Researcher: The target is a carph-isopro domain-containing protein from an unclassified Methylobacterium, possibly just one domain of it: MSKVKGIIDRFDSAYEVARALNLRNTTQVAQMIKRDSIPAWHWVRLVEAGKERGIVITFEELARMHARPTLTTARPIQLAH

The starting antibody Fv, numbered sequentially along each chain, is: VH: DVQLKQSGPGLVQPSQSLSITCTVSGFSLTSYGVHWVRQSPGKGLEWLGVIYSRGTTYYNAAFISRLTISKDNSKSQVFFKMNSLQANDTGIYYCGRDGKGGGLDYWGQGTSVTVSS VL: DIQMTQTTSSLSASLGDRVTISCRASQDVVVFLNWYQQKPDGTVKLLIYYEDDLASGVPSRFSGSGSGTDYSLTISNLEQEDIATYFCQQRFTETGTFGGGTKLEIK

Folding the sequences together gives this model.
Amino acid sequence: MSKVKGIIDRFDSAYEVARALNLRNTTQVAQMIKRDSIPAWHWVRLVEAGKERGIVITFEELARMHARPTLTTARPIQLAH
Amino acid sequence: DVQLKQSGPGLVQPSQSLSITCTVSGFSLTSYGVHWVRQSPGKGLEWLGVIYSRGTTYYNAAFISRLTISKDNSKSQVFFKMNSLQANDTGIYYCGRDGKGGGLDYWGQGTSVTVSS
Amino acid sequence: DIQMTQTTSSLSASLGDRVTISCRASQDVVVFLNWYQQKPDGTVKLLIYYEDDLASGVPSRFSGSGSGTDYSLTISNLEQEDIATYFCQQRFTETGTFGGGTKLEIK
Repeated sequence: MSKVKGIIDRFDSAYEVARALNLRNTTQVAQMIKRDSIPAWHWVRLVEAGKERGIVITFEELARMHARPTLTTARPIQLAH
Repeated sequence: DVQLKQSGPGLVQPSQSLSITCTVSGFSLTSYGVHWVRQSPGKGLEWLGVIYSRGTTYYNAAFISRLTISKDNSKSQVFFKMNSLQANDTGIYYCGRDGKGGGLDYWGQGTSVTVSS
Repeated sequence: DIQMTQTTSSLSASLGDRVTISCRASQDVVVFLNWYQQKPDGTVKLLIYYEDDLASGVPSRFSGSGSGTDYSLTISNLEQEDIATYFCQQRFTETGTFGGGTKLEIK
């Protein structure tokens, strides 16, 4: 159930992702998959690489992938605007 | 309804060229890469090369001097051409679609190739 | 280049058995490990990708595991239709090398 796999699989290969992120090989891409997390400093390049290839990746989707789970035992926090 | 159908000659004379066409349906070559793999009694499954959706190709170093992979997106065809065949090139040649995890999720039926001595 | 070794070339088991097929990589391929089934008629089917993800339509009795250089495919309730040769493949590199295969036979 890796959300990162869903992003990586939109590209032709993990190598293509590594090249888009200026990485020498797929090692860091593999680590992103294992951690189910893409470091935020890669997000702009990843979105741009998607656009160049006709692949839709949004900053909102990346942010939601990294959001913490809703706490079931915590009281809801009401926010003033 | 994803299919890869292969055509091409089955018997090849030594030193001649092998040409196989992989015709795909149920997906676009602009969205998926296609790999070529062969199977022989002596070497099992051998990856030969790939053409990705944007046309970028990668080849097995052992074949790069004599192998060309190309495609025509509008005809949904991928072309495999290998020159200078010898007896040890005898085997079954497959095309396969690049899927999740880089796994070949759909395969052609195979083209049996015999290089007569 | 990464070599993939399946030291067991042939394996016999009974219907209903739990069978484990092993694959070793010459270096860590992290998560980029796939498994294929080739039936006697030559048709090939992807079973597992990303080390342990089931491909579409693959029965849940198939599972993958491993870490680093050692990988396994497990069939937990062997059926007659599972007579086949099983191949591992690394996709850590573009070359995508395969193991030598393990032929599974029913006693």

Modeller: All structures and binding effects here are computed predictions, not measurements.

Researcher: What does light-chain E94->M do in the first round?

Modeller: Predicted affinity is lower, so the baseline stays. Methionine rests against target Y15 as glutamate does, while light-chain V31 loses contact with target K34. These small changes don't clearly explain the drop.

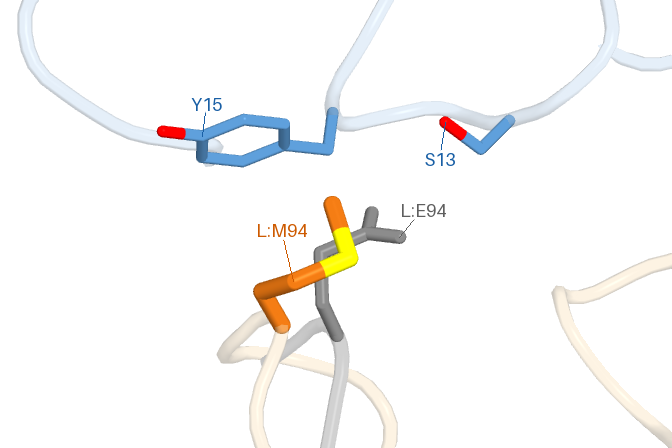
Light-chain E94->M near target S13 and Y15, with the old side chain gray, the new one orange and target residues blue. Each close-up shows one of several predicted models, with close polar atoms joined by dashes; only those that persist from model to model count as bonds in the text.

Researcher: How about heavy-chain S53->T plus light-chain T93->G?

Modeller: The pair is predicted to improve binding and becomes the baseline. Threonine keeps serine's side-chain hydrogen bond to target D12 but not its backbone one, and position 93 only grazes target Y15 either way. Heavy-chain Y58 loses its hydrogen bond to target R19. The contacts offer no explanation for the gain.

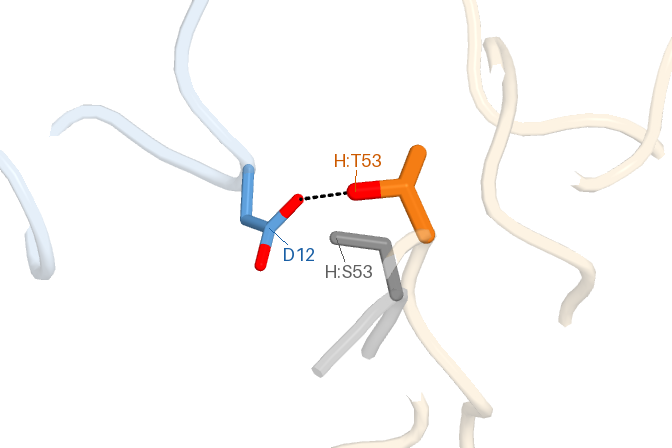
Heavy-chain S53->T beside target D12.

Researcher: And heavy-chain G101->V plus light-chain Y50->F?

Modeller: That is predicted to be severely damaging. Valine keeps the backbone hydrogen bond to target D9 but pushes against target K5 and I33, where Y50 sits in the baseline. Phenylalanine, lacking the hydroxyl that bonds to D9, moves toward target A30 and K34. The pose shifts, and light-chain D53 loses its salt bridge to K5. Crowding and the missing hydroxyl may both contribute.

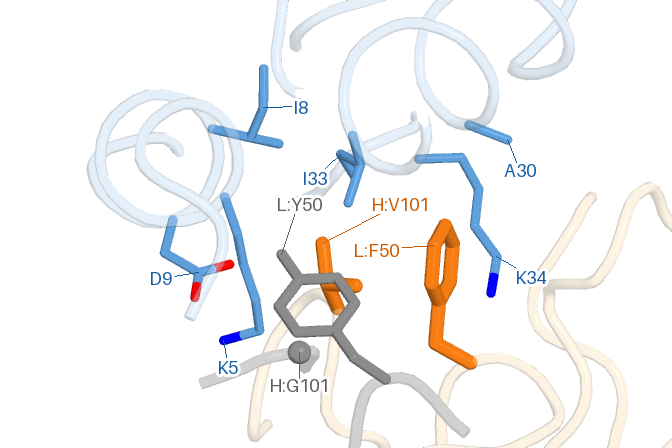
Light-chain Y50->F and heavy-chain G101->V among target K5, D9, I33 and K34.

Researcher: What happens with heavy-chain D98->N alone?

Modeller: It is computed to be favorable and joins the baseline. The CDR-H3 aspartate hardly reaches target D12, whereas asparagine hydrogen-bonds to its backbone. Heavy-chain T53 also packs against D12 and gains a backbone bond to it. Replacing an acid with a hydrogen-bond donor probably suits this negatively charged loop.

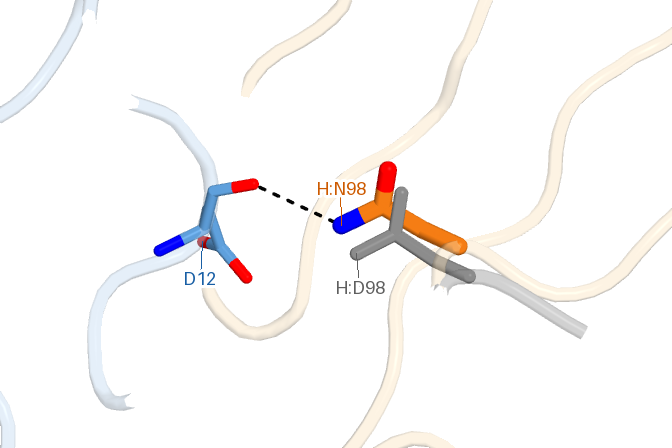
Heavy-chain D98->N beside target D12.

Researcher: Next is light-chain V31->Y plus Y50->F.

Modeller: Predicted affinity falls, so neither is kept. Valine touches A30, I33 and K34 on a target helix, but the bulkier tyrosine reaches only K34. Phenylalanine again loses target D9. New heavy-chain contacts with target E16 and R19 apparently don't compensate.

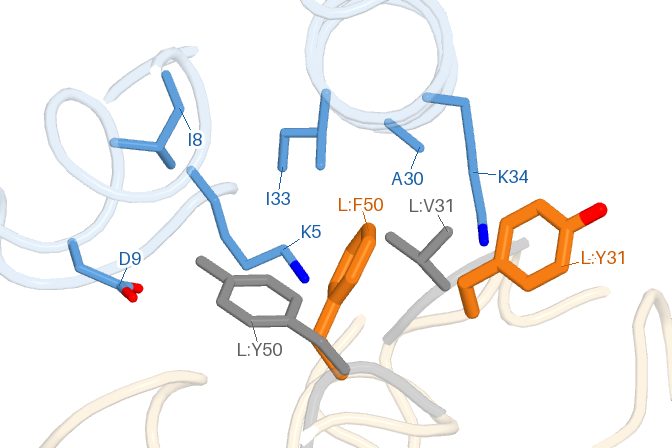
Light-chain Y50->F and V31->Y near target D9, A30, I33 and K34.

Researcher: What about light-chain Y50->D plus F92->V?

Modeller: They are predicted to impair binding badly. Aspartate forms a salt bridge with target K5 but gives up D9 and I33, and heavy-chain K100 and G101 lose D9 too, perhaps because the two acids repel. Valine retains the backbone bond to target T26 without phenylalanine's packing along N25, T26 and T27.

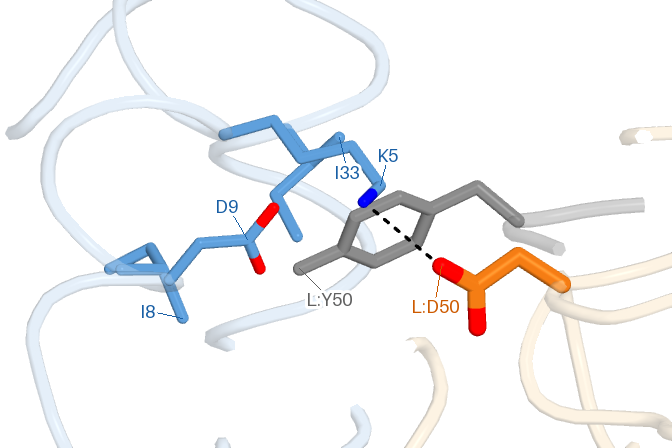
Light-chain Y50->D near target K5, I8, D9 and I33.

Researcher: How does heavy-chain Y58->S plus light-chain F32->Y fare?

Modeller: Predicted affinity is much lower. Serine loses tyrosine's contact with target Y15, as light-chain E94 loses its hydrogen bond there. Y32 stays against target A14, A30 and I33 and adds hydrogen bonds to the T26 and A30 backbone. Losing the Y58 ring could be costly, as could putting a hydroxyl in a largely nonpolar patch.

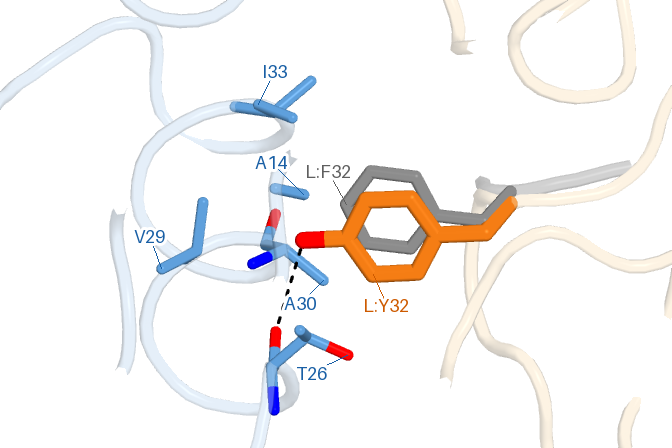
Light-chain F32->Y among target A14, T26, V29, A30 and I33.

Researcher: And light-chain Y50->L by itself?

Modeller: This mutation is computed to be unfavorable. Leucine touches target K5 and D9 and makes a backbone bond to K5, but loses the I33 packing and D9 hydrogen bond. Heavy-chain K100 also leaves D9. Tyrosine seems to suit this mixed surface by offering both a broad ring and a polar tip.

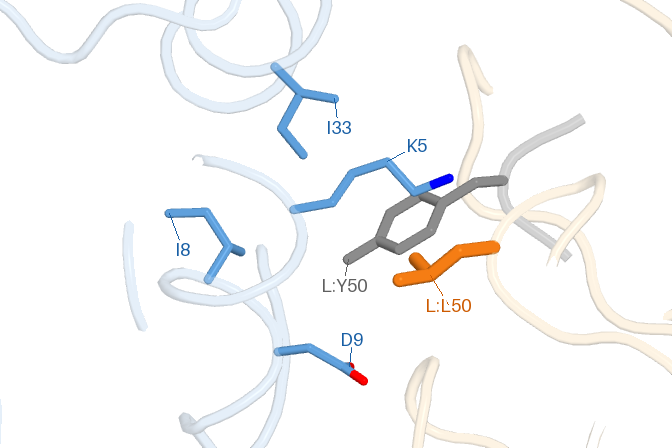
Light-chain Y50->L near target K5, I8, D9 and I33.

Researcher: What comes of heavy-chain Y52->E plus light-chain D53->W?

Modeller: The combination is predicted to impair binding. Glutamate still touches target D12, but brings negative charge close to it and to E16. Tryptophan trades the salt bridge with target K5 for packing against M1, S2 and K5. Both plausibly worsen the charge match.

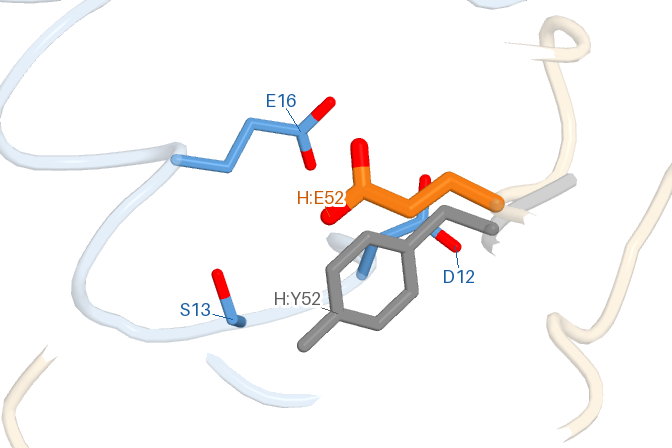
Heavy-chain Y52->E near target D12, S13 and E16.

Researcher: Does light-chain E94->W change anything?

Modeller: It is predicted to be tolerated, with essentially unchanged affinity, and isn't carried forward. Tryptophan keeps the packing on target Y15 without glutamate's hydrogen bond. Its broad ring may make up the difference, which methionine apparently cannot.

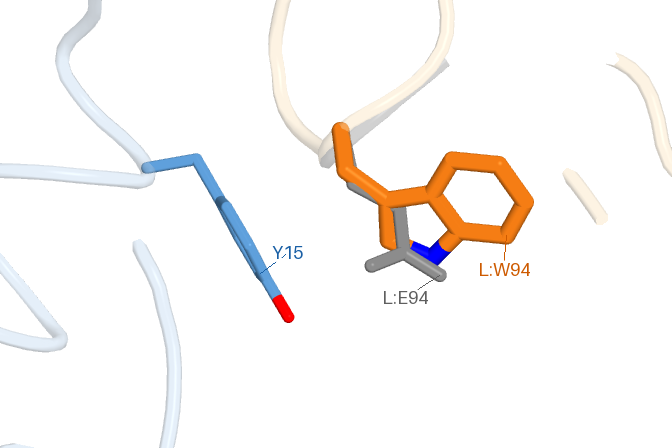
Light-chain E94->W beside target Y15.

Researcher: What about heavy-chain Y52->D plus light-chain R91->T?

Modeller: Predicted affinity is far lower, and no reliable pose emerges. In the baseline, Y52 lies against target D12, while R91 has no consistent contact. Adding an acid and removing a positive charge might disfavor binding at this acidic patch, but that is conjecture.

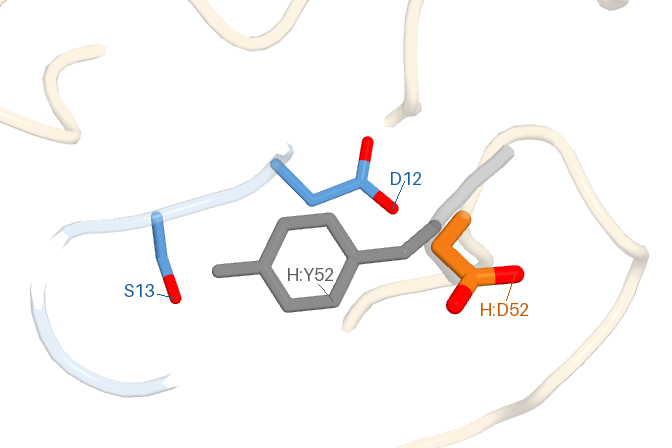
Heavy-chain Y52->D, laid onto the earlier design's pose, near target D12 and S13.

Researcher: And heavy-chain G33->V plus light-chain V30->G?

Modeller: This round is predicted to be advantageous and sets a new baseline. Valine gives CDR-H1 a contact with target D12 that glycine lacks, while light-chain position 30 gives up most of its contact with target A30 and K34. Heavy-chain Y52 gains target S13 and E16, and Y58 swaps Y15 for R19, though heavy-chain N98 and light-chain E94 each lose a hydrogen bond. The heavy chain may sit better, but neither mutation can be credited alone.

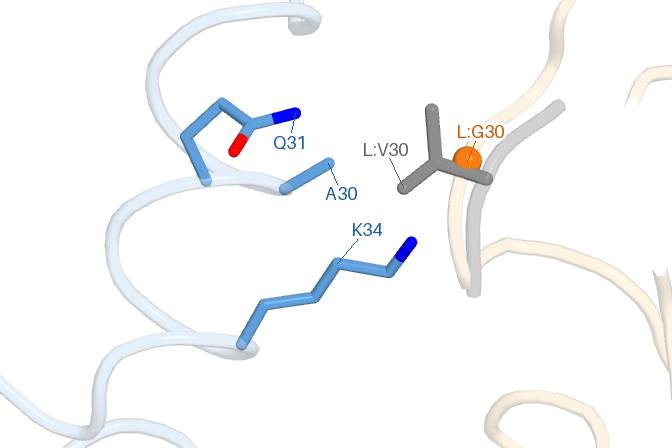
Light-chain V30->G near target A30, Q31 and K34.

Researcher: How about heavy-chain R54->Q plus light-chain Y50->V?

Modeller: They are computed to be strongly unfavorable, leaving no dependable pose. In the baseline, R54 bonds to the target E52 backbone and lies against R53 despite their like charges. Glutamine may be too short for that, and valine lacks the ring and hydroxyl of Y50.

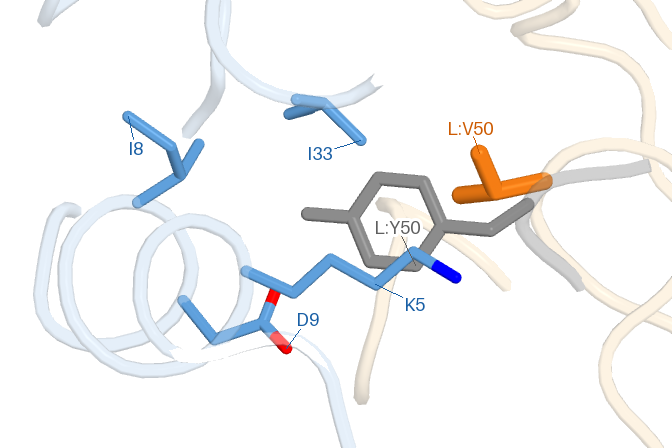
Light-chain Y50->V, laid onto the earlier design's pose, near target K5, I8, D9 and I33.

Researcher: What do heavy-chain N98->L plus K100->L do?

Modeller: Predicted affinity drops. L98 packs against target D12, which asparagine now only brushes, and L100 takes over lysine's contact with target D9. D12 gains bonds to heavy-chain H35 and light-chain R91, but loses heavy-chain V33 and the T53 backbone bond. Greasy side chains may be poor partners for these two acids.

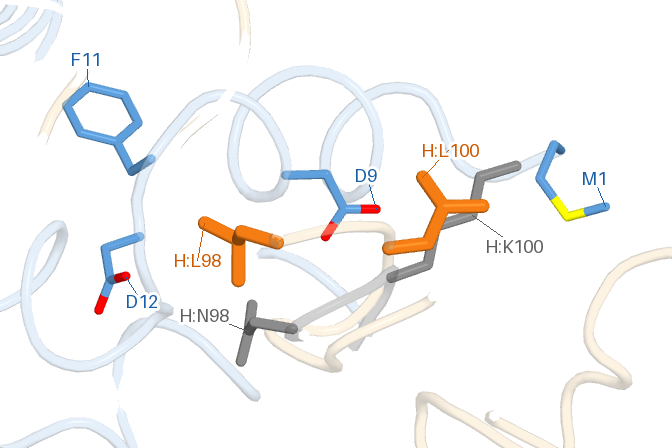
Heavy-chain K100->L and N98->L near target D9, F11 and D12.

Researcher: And heavy-chain Y58->Q plus light-chain E94->P?

Modeller: These are predicted to be damaging, so the baseline holds. Glutamine loses tyrosine's hydrogen bond to target R19, and proline keeps target Y15 but loses glutamate's salt bridge to R19. Removing both partners of that arginine is a likely cause, and heavy-chain Y52 also loses target S13 and E16.

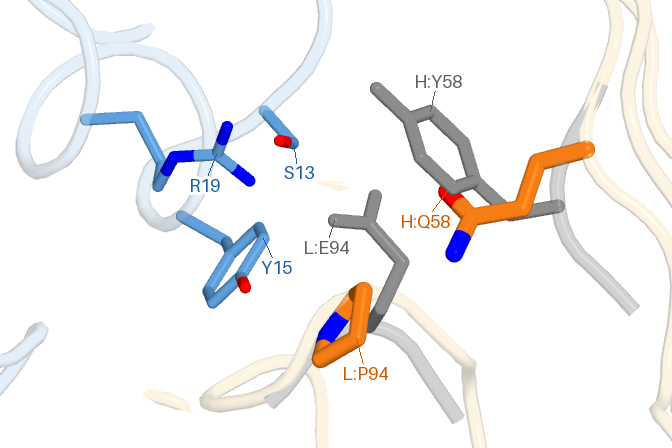
Light-chain E94->P and heavy-chain Y58->Q near target S13, Y15 and R19.

Researcher: Which design comes out best overall?

Modeller: The one with heavy-chain G33->V + S53->T + D98->N and light-chain V30->G + T93->G. Its predicted affinity is far higher than at the start, and its interface is modelled with confidence: VH: DVQLKQSGPGLVQPSQSLSITCTVSGFSLTSYVVHWVRQSPGKGLEWLGVIYTRGTTYYNAAFISRLTISKDNSKSQVFFKMNSLQANDTGIYYCGRNGKGGGLDYWGQGTSVTVSS VL: DIQMTQTTSSLSASLGDRVTISCRASQDVGVFLNWYQQKPDGTVKLLIYYEDDLASGVPSRFSGSGSGTDYSLTISNLEQEDIATYFCQQRFGETGTFGGGTKLEIK

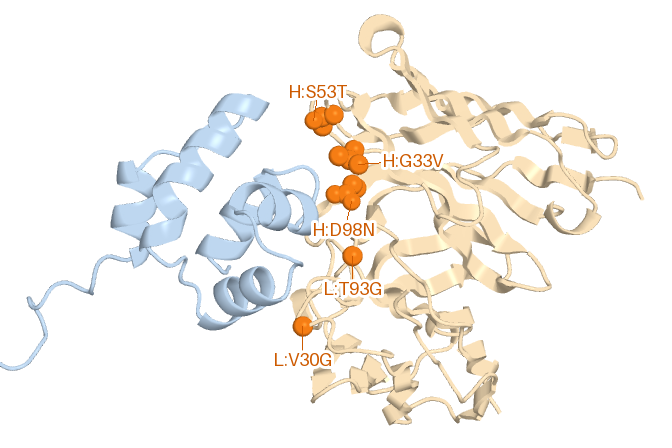
The final complex, with the target pale blue, the binder pale orange and side chains that differ from the start as orange spheres.

Researcher: So what does this target want from a binder?

Modeller: The predictions favor surrounding target D12 with uncharged side chains: heavy-chain V33, Y52, T53 and N98. They favor tyrosine at light-chain 50, spanning target K5, D9 and I33, with light-chain D53 pairing with K5 and heavy-chain K100 and G101 meeting D9. Nonpolar light-chain V31 and F32 cover the helix around target A30 and I33, and F92 covers the T26 loop. Heavy-chain Y58 and light-chain E94 supply polar partners for target R19, while heavy-chain R54 reaches the target E52 backbone.

They disfavor acids near target D9 and D12, every tested replacement of light-chain Y50, added bulk at heavy-chain 101 or light-chain 31, and stripping R19 of its partners. Most of these preferences rest on paired mutations, so the clearest single lessons are asparagine over aspartate at heavy-chain 98 and tyrosine over leucine at light-chain 50.